User: The target is the N-terminal domain of a resolvase from Actinomycetes.

Target sequence: MGLIHAWRMQRLVSDARTAFERGDLTFIAGFDIDTRRRVSMKQIRREIDLIINAVEPIGWECVSVEPFLASVKIDFLRQS

Starting nanobody, numbered sequentially along the chain: EVQLVESGGGLVQAGGSLRLSCVASGIISIRSELAWYRQPPGNERDWVATIWFALTAYADSVKGRFTVSRDNAKNTLYLQMNSLEPEDTATYYCWDDILDIWGQGTLVTVSS

Predicted starting complex, target first:
């Protein structure tokens, strides 16, 4: 599970589902990058793809991915 | 059919700058990873820089000298090349990972 532990992914998906059921228009996900280790773009890309693939089927659409300090910020909008 | 066309290459003295453009003939997905590669004369094609959303990455040999960016409204990928060295001499290609398409290349020659 690369940069994200399985329990954090389960929590993320739960939060995304709760936000969707609550009627939120946006959902923001993210994870921290360990700056003490060299992490490639491919490794970062793979972890983000896992999040996108887990969140979008709930009813979200990824519209932005950006660096934010030592983390990655992923923005979702409610589909349609 | 989407095509990628590079431009901006040419002859420049060492220490100079060039800005390369890669224009797509159609819509490129905002989710596409776009990349620059280069092929020095008589050598294999090497990765140079990548952009995916707002995330960027660079080969060690170009870090601090090259900057990749994209303008989604113009379907255009850019490579700003500063402090050019003779070792940067190559044909530069752009690539879209979703479409798995390459441009035809633009030649950059850096003279000493």
């Amino acid at each position: 599970m690369g940069l994200i532990h399985a329990w954090r992914m389960q929590r993320l998906v739960s939060d995304a589902r709760t936000a969707f059921e609550r009627g939120d228009l946006t959902f923001i996900a993210g994870f921290d990058i360990d700056t003490r280790r060299r992490v490639s773009m491919k490794q970062i890309r793979r972890e983000i793809d896992l999040i996108i693939n887990a969140v979008e089927p709930i009813g979200w659409e990824c519209v932005s991915v950006e660096p934010f300090l030592a983390s990655v910020k992923i923005d979702f909008l409610r589909q349609s | 059919e989407v095509q990628l066309v590079e431009s901006g290459g040419g002859l420049v003295q060492a220490g100079g700058s060039l800005r390369l453009s890669c224009v797509a003939s159609g819509i490129i997905s905002i989710r596409s990873e776009l990349a620059w590669y280069r092929q020095p004369p008589g050598n294999e094609r090497d990765w140079v820089a990548t952009i995916w959303f707002a995330l960027t990455a660079y080969a060690d040999s170009v870090k601090g000298r090259f900057t990749v960016s994209r303008d989604n409204a113009k379907n255009t990928l850019y490579l700003q090349m500063n402090s050019l060295e003779p070792e940067d001499t190559a044909t530069y290609y752009c690539w879209d990972d979703i479409l798995d398409i390459w441009g035809q290349g633009t030649l950059v020659t850096v003279s000493s």

All structures and effects on binding here are a prediction model's estimates, not measurements.

What does p.Phe53Met + p.Ala54Gly do to the nanobody?

Advisor: This variant is strongly disfavored by the calculation. In the starting design, our baseline, CDR2 residue Phe53 rests against target Ser64 and Val65, while Ala54 forms a backbone-to-backbone hydrogen bond with target Val65 and touches Glu66. The variant has no reliable predicted placement. Losing the ring and loosening the backbone could both disturb the fit along this target strand, but their effects cannot be separated.

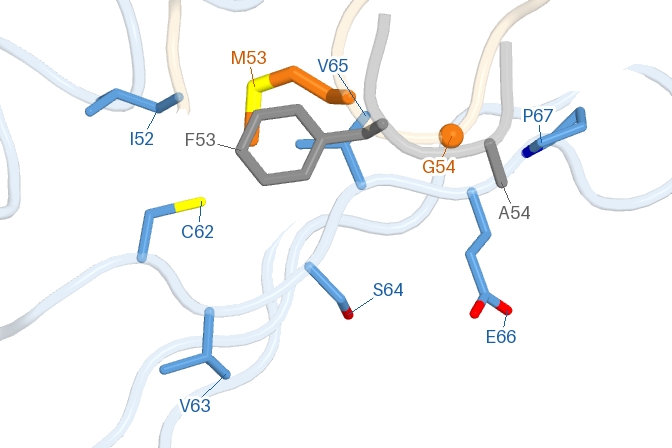
The p.Phe53Met + p.Ala54Gly swaps, with old side chains in gray, new ones in orange and target residues, including Ser64, Val65 and Glu66, in blue. Each close-up shows one of several predicted models, with close polar atoms joined by dashes; only those that persist from model to model count as bonds in the text.

User: What about p.Ala54Lys?

Advisor: It is predicted to be neutral, so the baseline stays. Lys54 keeps the backbone bond to target Val65 and adds a salt bridge to Glu66, and binder Phe53 reaches target Val63. However, binder Trp52 loses target Met41, and binder Asp97 loses its salt bridge to target Arg45. The gains and losses may simply cancel.

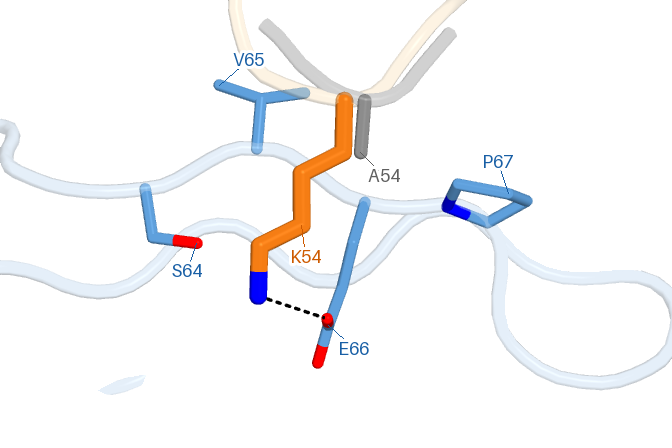
The p.Ala54Lys swap beside target Val65, Glu66 and Pro67.

User: How does p.Arg31His fare?

Advisor: This variant is less likely to bind, by the model. Arg31, in CDR1, forms a salt bridge with Glu56 on a target helix, and with histidine the binding mode becomes uncertain. Being shorter and mostly uncharged at neutral pH, histidine probably cannot sustain that pairing.

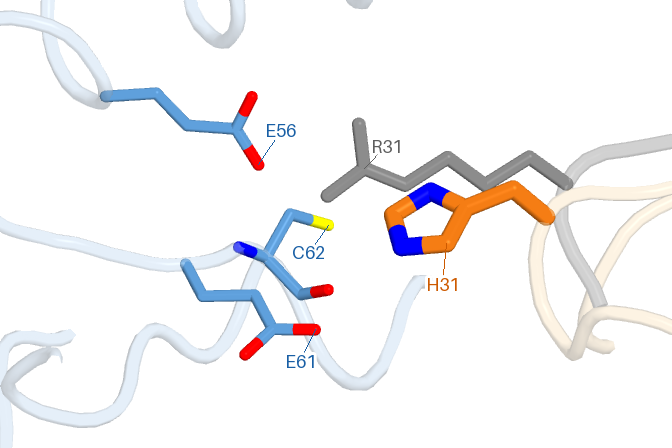
The p.Arg31His swap near target Glu56, Glu61 and Cys62.

User: And p.Phe53Arg + p.Ile98Glu?

Advisor: The pair is expected to reduce affinity sharply. Arginine puts a charge where the binder's phenyl ring lies on target Ser64 and Val65, while Ile98, in CDR3, has no consistent target contact to begin with. The model finds no convincing arrangement for the variant. Lost packing at position 53 is a plausible cause, though Glu98 may contribute.

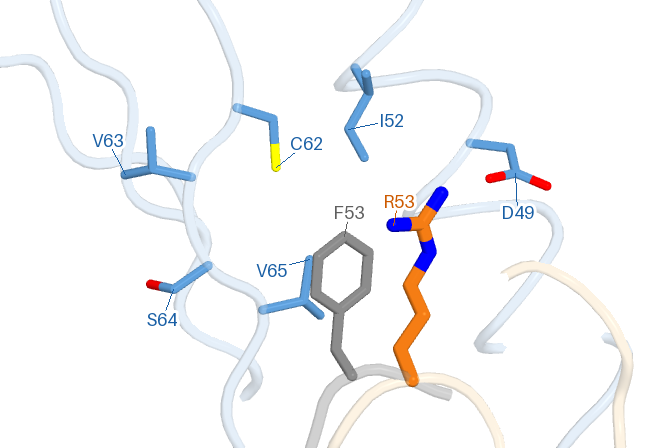
The p.Phe53Arg swap with target Asp49, Ile52 and Cys62 through Val65.

User: What happens with p.Leu55Val?

Advisor: It is predicted to destabilize the complex greatly. Leu55, in CDR2, spans target Met41 on a helix and Val65, Glu66 and Pro67 on the strand. With valine, the nanobody cannot be placed with confidence. Valine is also hydrophobic, but it is shorter and branches next to the backbone, so it may lack the reach.

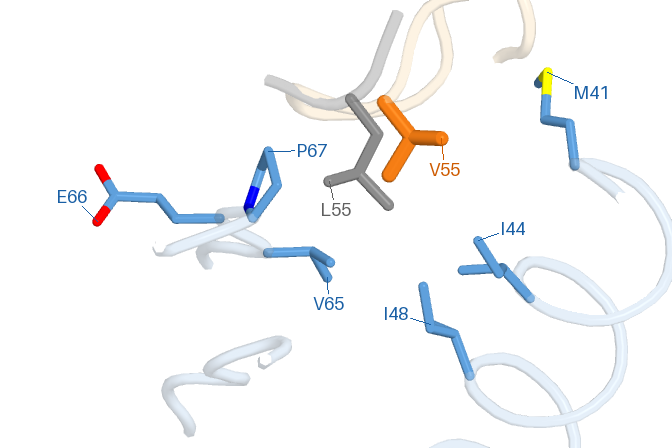
The p.Leu55Val swap among target Met41, Val65, Glu66 and Pro67.

User: What does p.Phe53Val do?

Advisor: The calculation strongly disfavors it. The ring that covers target Ser64 and Val65 is gone, and no dependable docking emerges. Because this swap comes alone, it suggests that a small hydrophobic side chain is not enough at binder position 53.

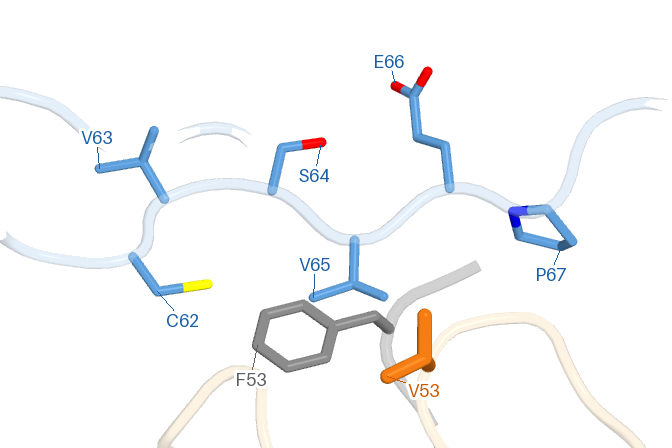
The p.Phe53Val swap along target Cys62 through Pro67.

User: How about p.Trp52Phe?

Advisor: This swap is expected to enhance affinity, and it enters the baseline. Phe52, in CDR2, touches the same target helix residues as tryptophan: Met41, Arg45 and Ile48. Elsewhere, binder framework Lys63 no longer sits near the like-charged target Arg38. A better fit for the smaller ring or less repulsion could be responsible, but the contacts do not settle it.

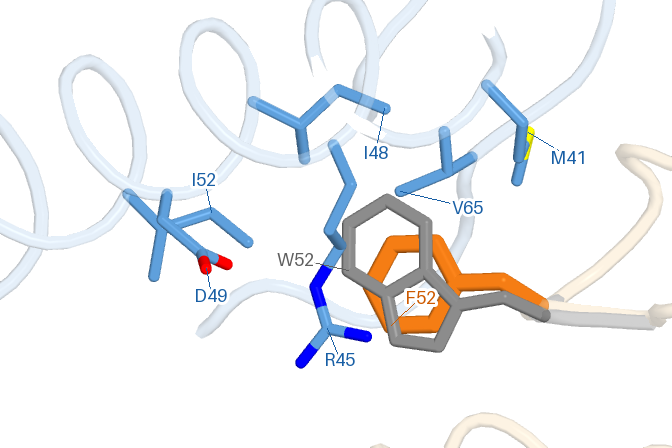
The p.Trp52Phe swap facing target Met41, Arg45 and Ile48.

User: What is the prediction for p.Phe53Tyr?

Advisor: It is predicted to be highly deleterious. In the current baseline, binder Phe53 lies along target Cys62, Val63, Ser64 and Val65, whereas the tyrosine variant has no well-defined position. The only addition is a hydroxyl, which may be crowded or buried without a hydrogen-bond partner.

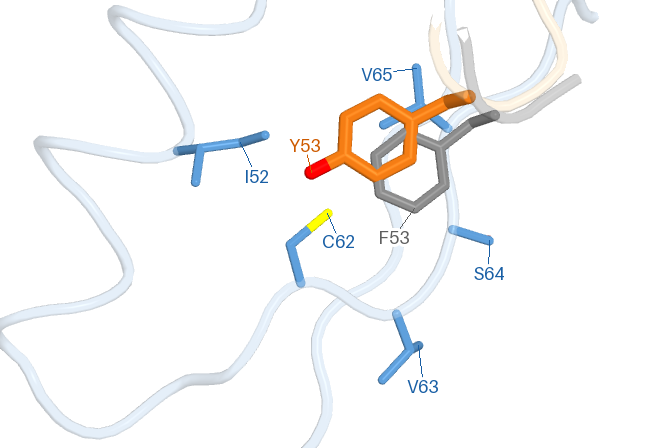
The p.Phe53Tyr swap beside target Ile52 and Cys62 through Val65.

User: And p.Ala54Trp?

Advisor: By the model, this variant is less likely to bind. Trp54 contacts target Ile44, Ile48, Val65, Glu66, Pro67 and Val72, but the nanobody shifts and the backbone hydrogen bond to Val65 disappears. Binder Ile30 gains target Cys62 and Val63, and binder Arg31 gains a salt bridge to target Asp49. Meanwhile, binder Phe53 loses target Cys62 and Ser64, and binder Leu55 loses target Val65. The bulky ring seems to pry CDR2 out of its strand pairing, at a cost the new contacts do not repay.

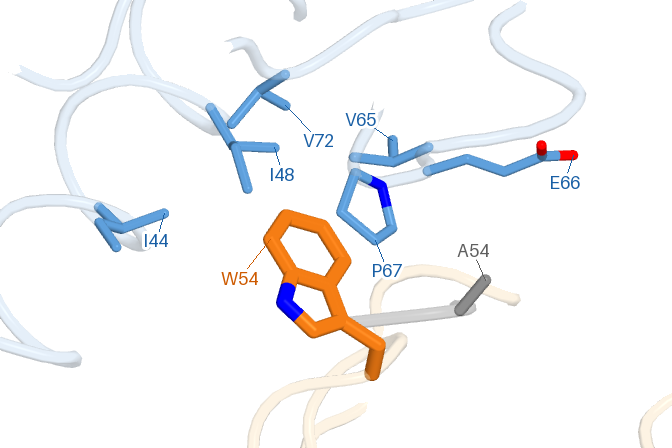
The p.Ala54Trp swap among target Ile44, Ile48, Val65 and Val72.

User: What comes of p.Ala57Trp?

Advisor: It is predicted to stabilize the complex and joins Phe52 in the baseline. Ala57, in CDR2, touches only target Met41, while tryptophan also reaches Ile44. Binder Trp47, in the framework, and Thr50, in CDR2, now meet target Met41, as binder Phe52 and Leu55 give it up. The large ring probably covers a hydrophobic patch on the helix that alanine leaves open.

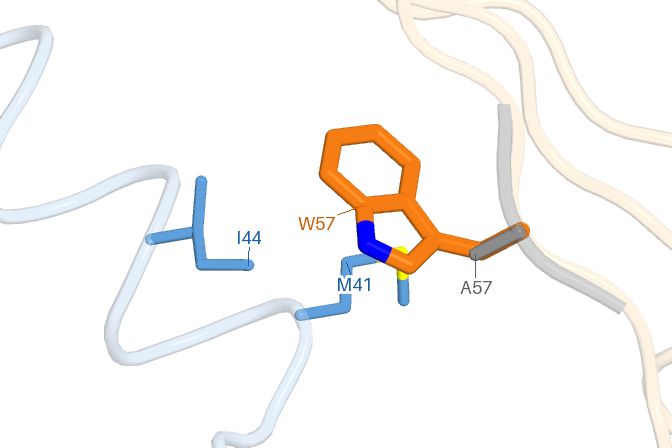
The p.Ala57Trp swap with target Met41 and Ile44.

User: What about p.Phe53Trp + p.Leu55Met?

Advisor: The pair is favored by the calculation, and both swaps are carried forward. Binder Phe53 touches target Cys62, Ser64 and Val65 in this baseline, and Trp53 adds Val63. Binder Met55 keeps leucine's contacts with target Val65, Glu66 and Pro67 and extends to Val72. A broader ring and a longer, flexible chain plausibly cover the strands more fully, although neither swap can be credited alone.

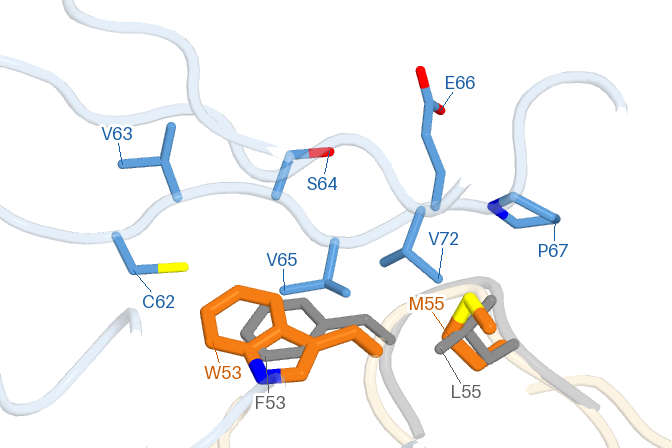
The p.Phe53Trp + p.Leu55Met swaps along target Cys62 through Pro67 and Val72.

User: How does p.Phe52Met compare?

Advisor: It is expected to reduce affinity. Met52 still meets target Arg45 and Ile48, and binder Glu33 gains packing against that arginine, but binder Met55 loses target Val65. These small changes explain little, though a rigid, flat ring may suit the helix surface better than a flexible chain.

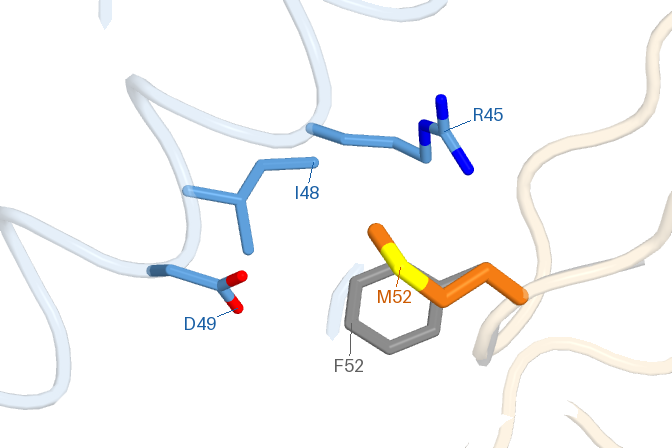
The p.Phe52Met swap near target Arg45, Ile48 and Asp49.

User: And p.Glu33Val + p.Asp97Leu?

Advisor: This variant is far less likely to bind, by the model. Glu33 in CDR1 and Asp97 in CDR3 both form salt bridges with target Arg45, and without them no trustworthy complex is predicted. Hydrophobic replacements presumably leave the arginine's charge uncompensated. The double swap does not show which acid matters more.

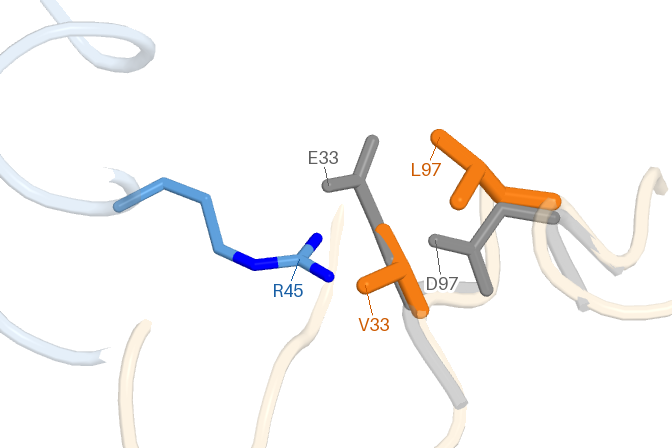
The p.Glu33Val + p.Asp97Leu swaps, laid onto the baseline's pose, beside target Arg45.

User: What does p.Arg31Lys + p.Phe52Leu do?

Advisor: Together they are predicted to be strongly deleterious. Binder Lys31 keeps the salt bridge to target Glu56, while Leu52 holds target Arg45 but loses Ile48. Binder Trp53 gains target Ile52, and binder Met55 loses target Val65. Thinner packing at binder position 52 would fit the methionine result, but lysine may also be a poorer partner than arginine.

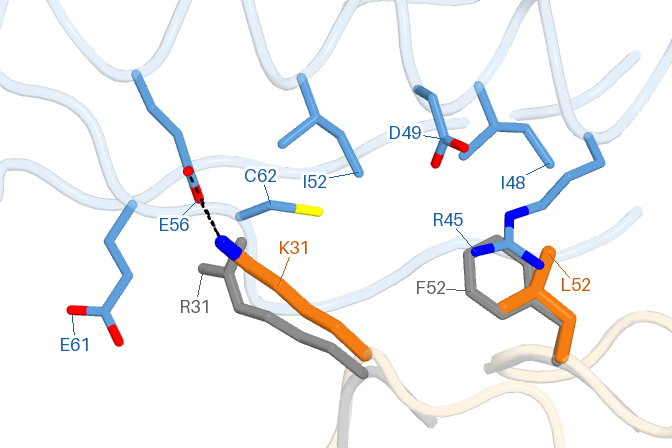
The p.Arg31Lys + p.Phe52Leu swaps with target Arg45, Ile48, Ile52 and Glu56.

User: How about p.Trp57Tyr?

Advisor: The calculation disfavors it. Tyr57 retains target Met41 but no longer reaches Ile44, and binder Met55 again loses target Val65. The smaller, more polar ring apparently covers less of the hydrophobic patch.

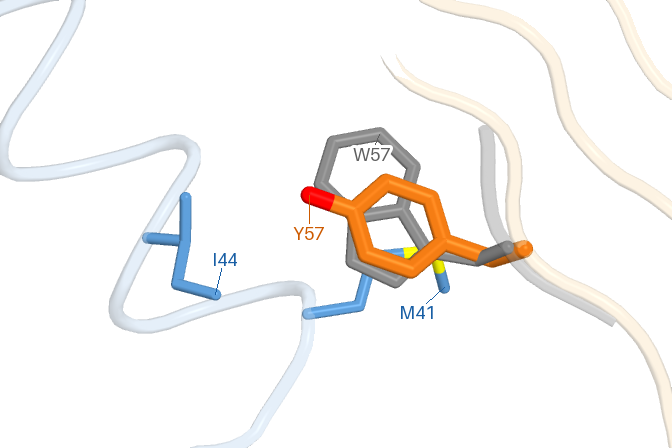
The p.Trp57Tyr swap beside target Met41 and Ile44.

User: What happens with p.Phe52Trp + p.Trp57Ala?

Advisor: Restoring these starting residues is predicted to destabilize the complex greatly. Trp52 adds target Asp49 to its contacts with Arg45 and Ile48, but Ala57 loses target Ile44. Binder Trp47 and Thr50 leave target Met41, and binder Met55 trades target Val72 for Met41. This agrees with the earlier single swaps at both positions, without showing how the loss divides between them.

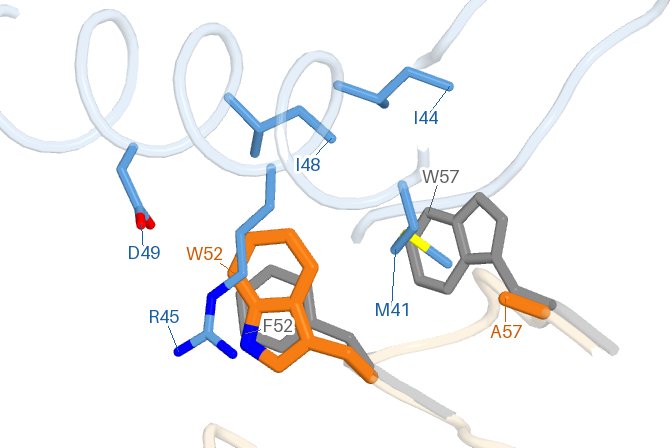
The p.Phe52Trp + p.Trp57Ala swaps with target Met41, Ile44, Arg45, Ile48 and Asp49.

User: Which design comes out best overall?

Advisor: It is the baseline carrying p.Trp52Phe + p.Phe53Trp + p.Leu55Met + p.Ala57Trp, all in CDR2. The calculation favors it far above the starting nanobody, and its interface is predicted with confidence.

Final sequence: EVQLVESGGGLVQAGGSLRLSCVASGIISIRSELAWYRQPPGNERDWVATIFWAMTWYADSVKGRFTVSRDNAKNTLYLQMNSLEPEDTATYYCWDDILDIWGQGTLVTVSS

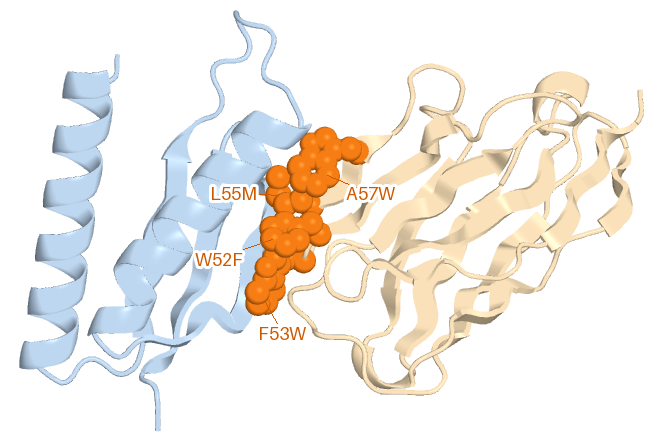
The whole final complex, with the target in pale blue, the nanobody in pale orange and side chains that differ from the start as orange spheres.

User: What does this target want from a binder?

Advisor: The predictions favor a hydrophobic CDR2 that spans the target's helix and strands. On the helix side, they prefer binder Phe52 against target Arg45 and Ile48, and binder Trp57 over target Met41 and Ile44, with binder Trp47 and Thr50 also touching that methionine. On the strand side, they prefer binder Trp53 along target Cys62 through Val65, together with binder Met55 reaching target Val65 through Pro67 and Val72. Between those two, position 54 should keep its backbone hydrogen bond to target Val65, as alanine and lysine both do.

Around this core, the predictions favor complementary charges: binder Arg31 for target Glu56, and binder Glu33 and Asp97 for target Arg45.

Single swaps in the binder argue against histidine at 31, tryptophan or methionine at 52, valine or tyrosine at 53, tryptophan at 54, valine at 55, and alanine or tyrosine at 57. Making both acids hydrophobic is also disfavored. In the model, bulk helps only where it fits: tryptophan extends the packing at 57, but at 54 it comes at the cost of the backbone pairing.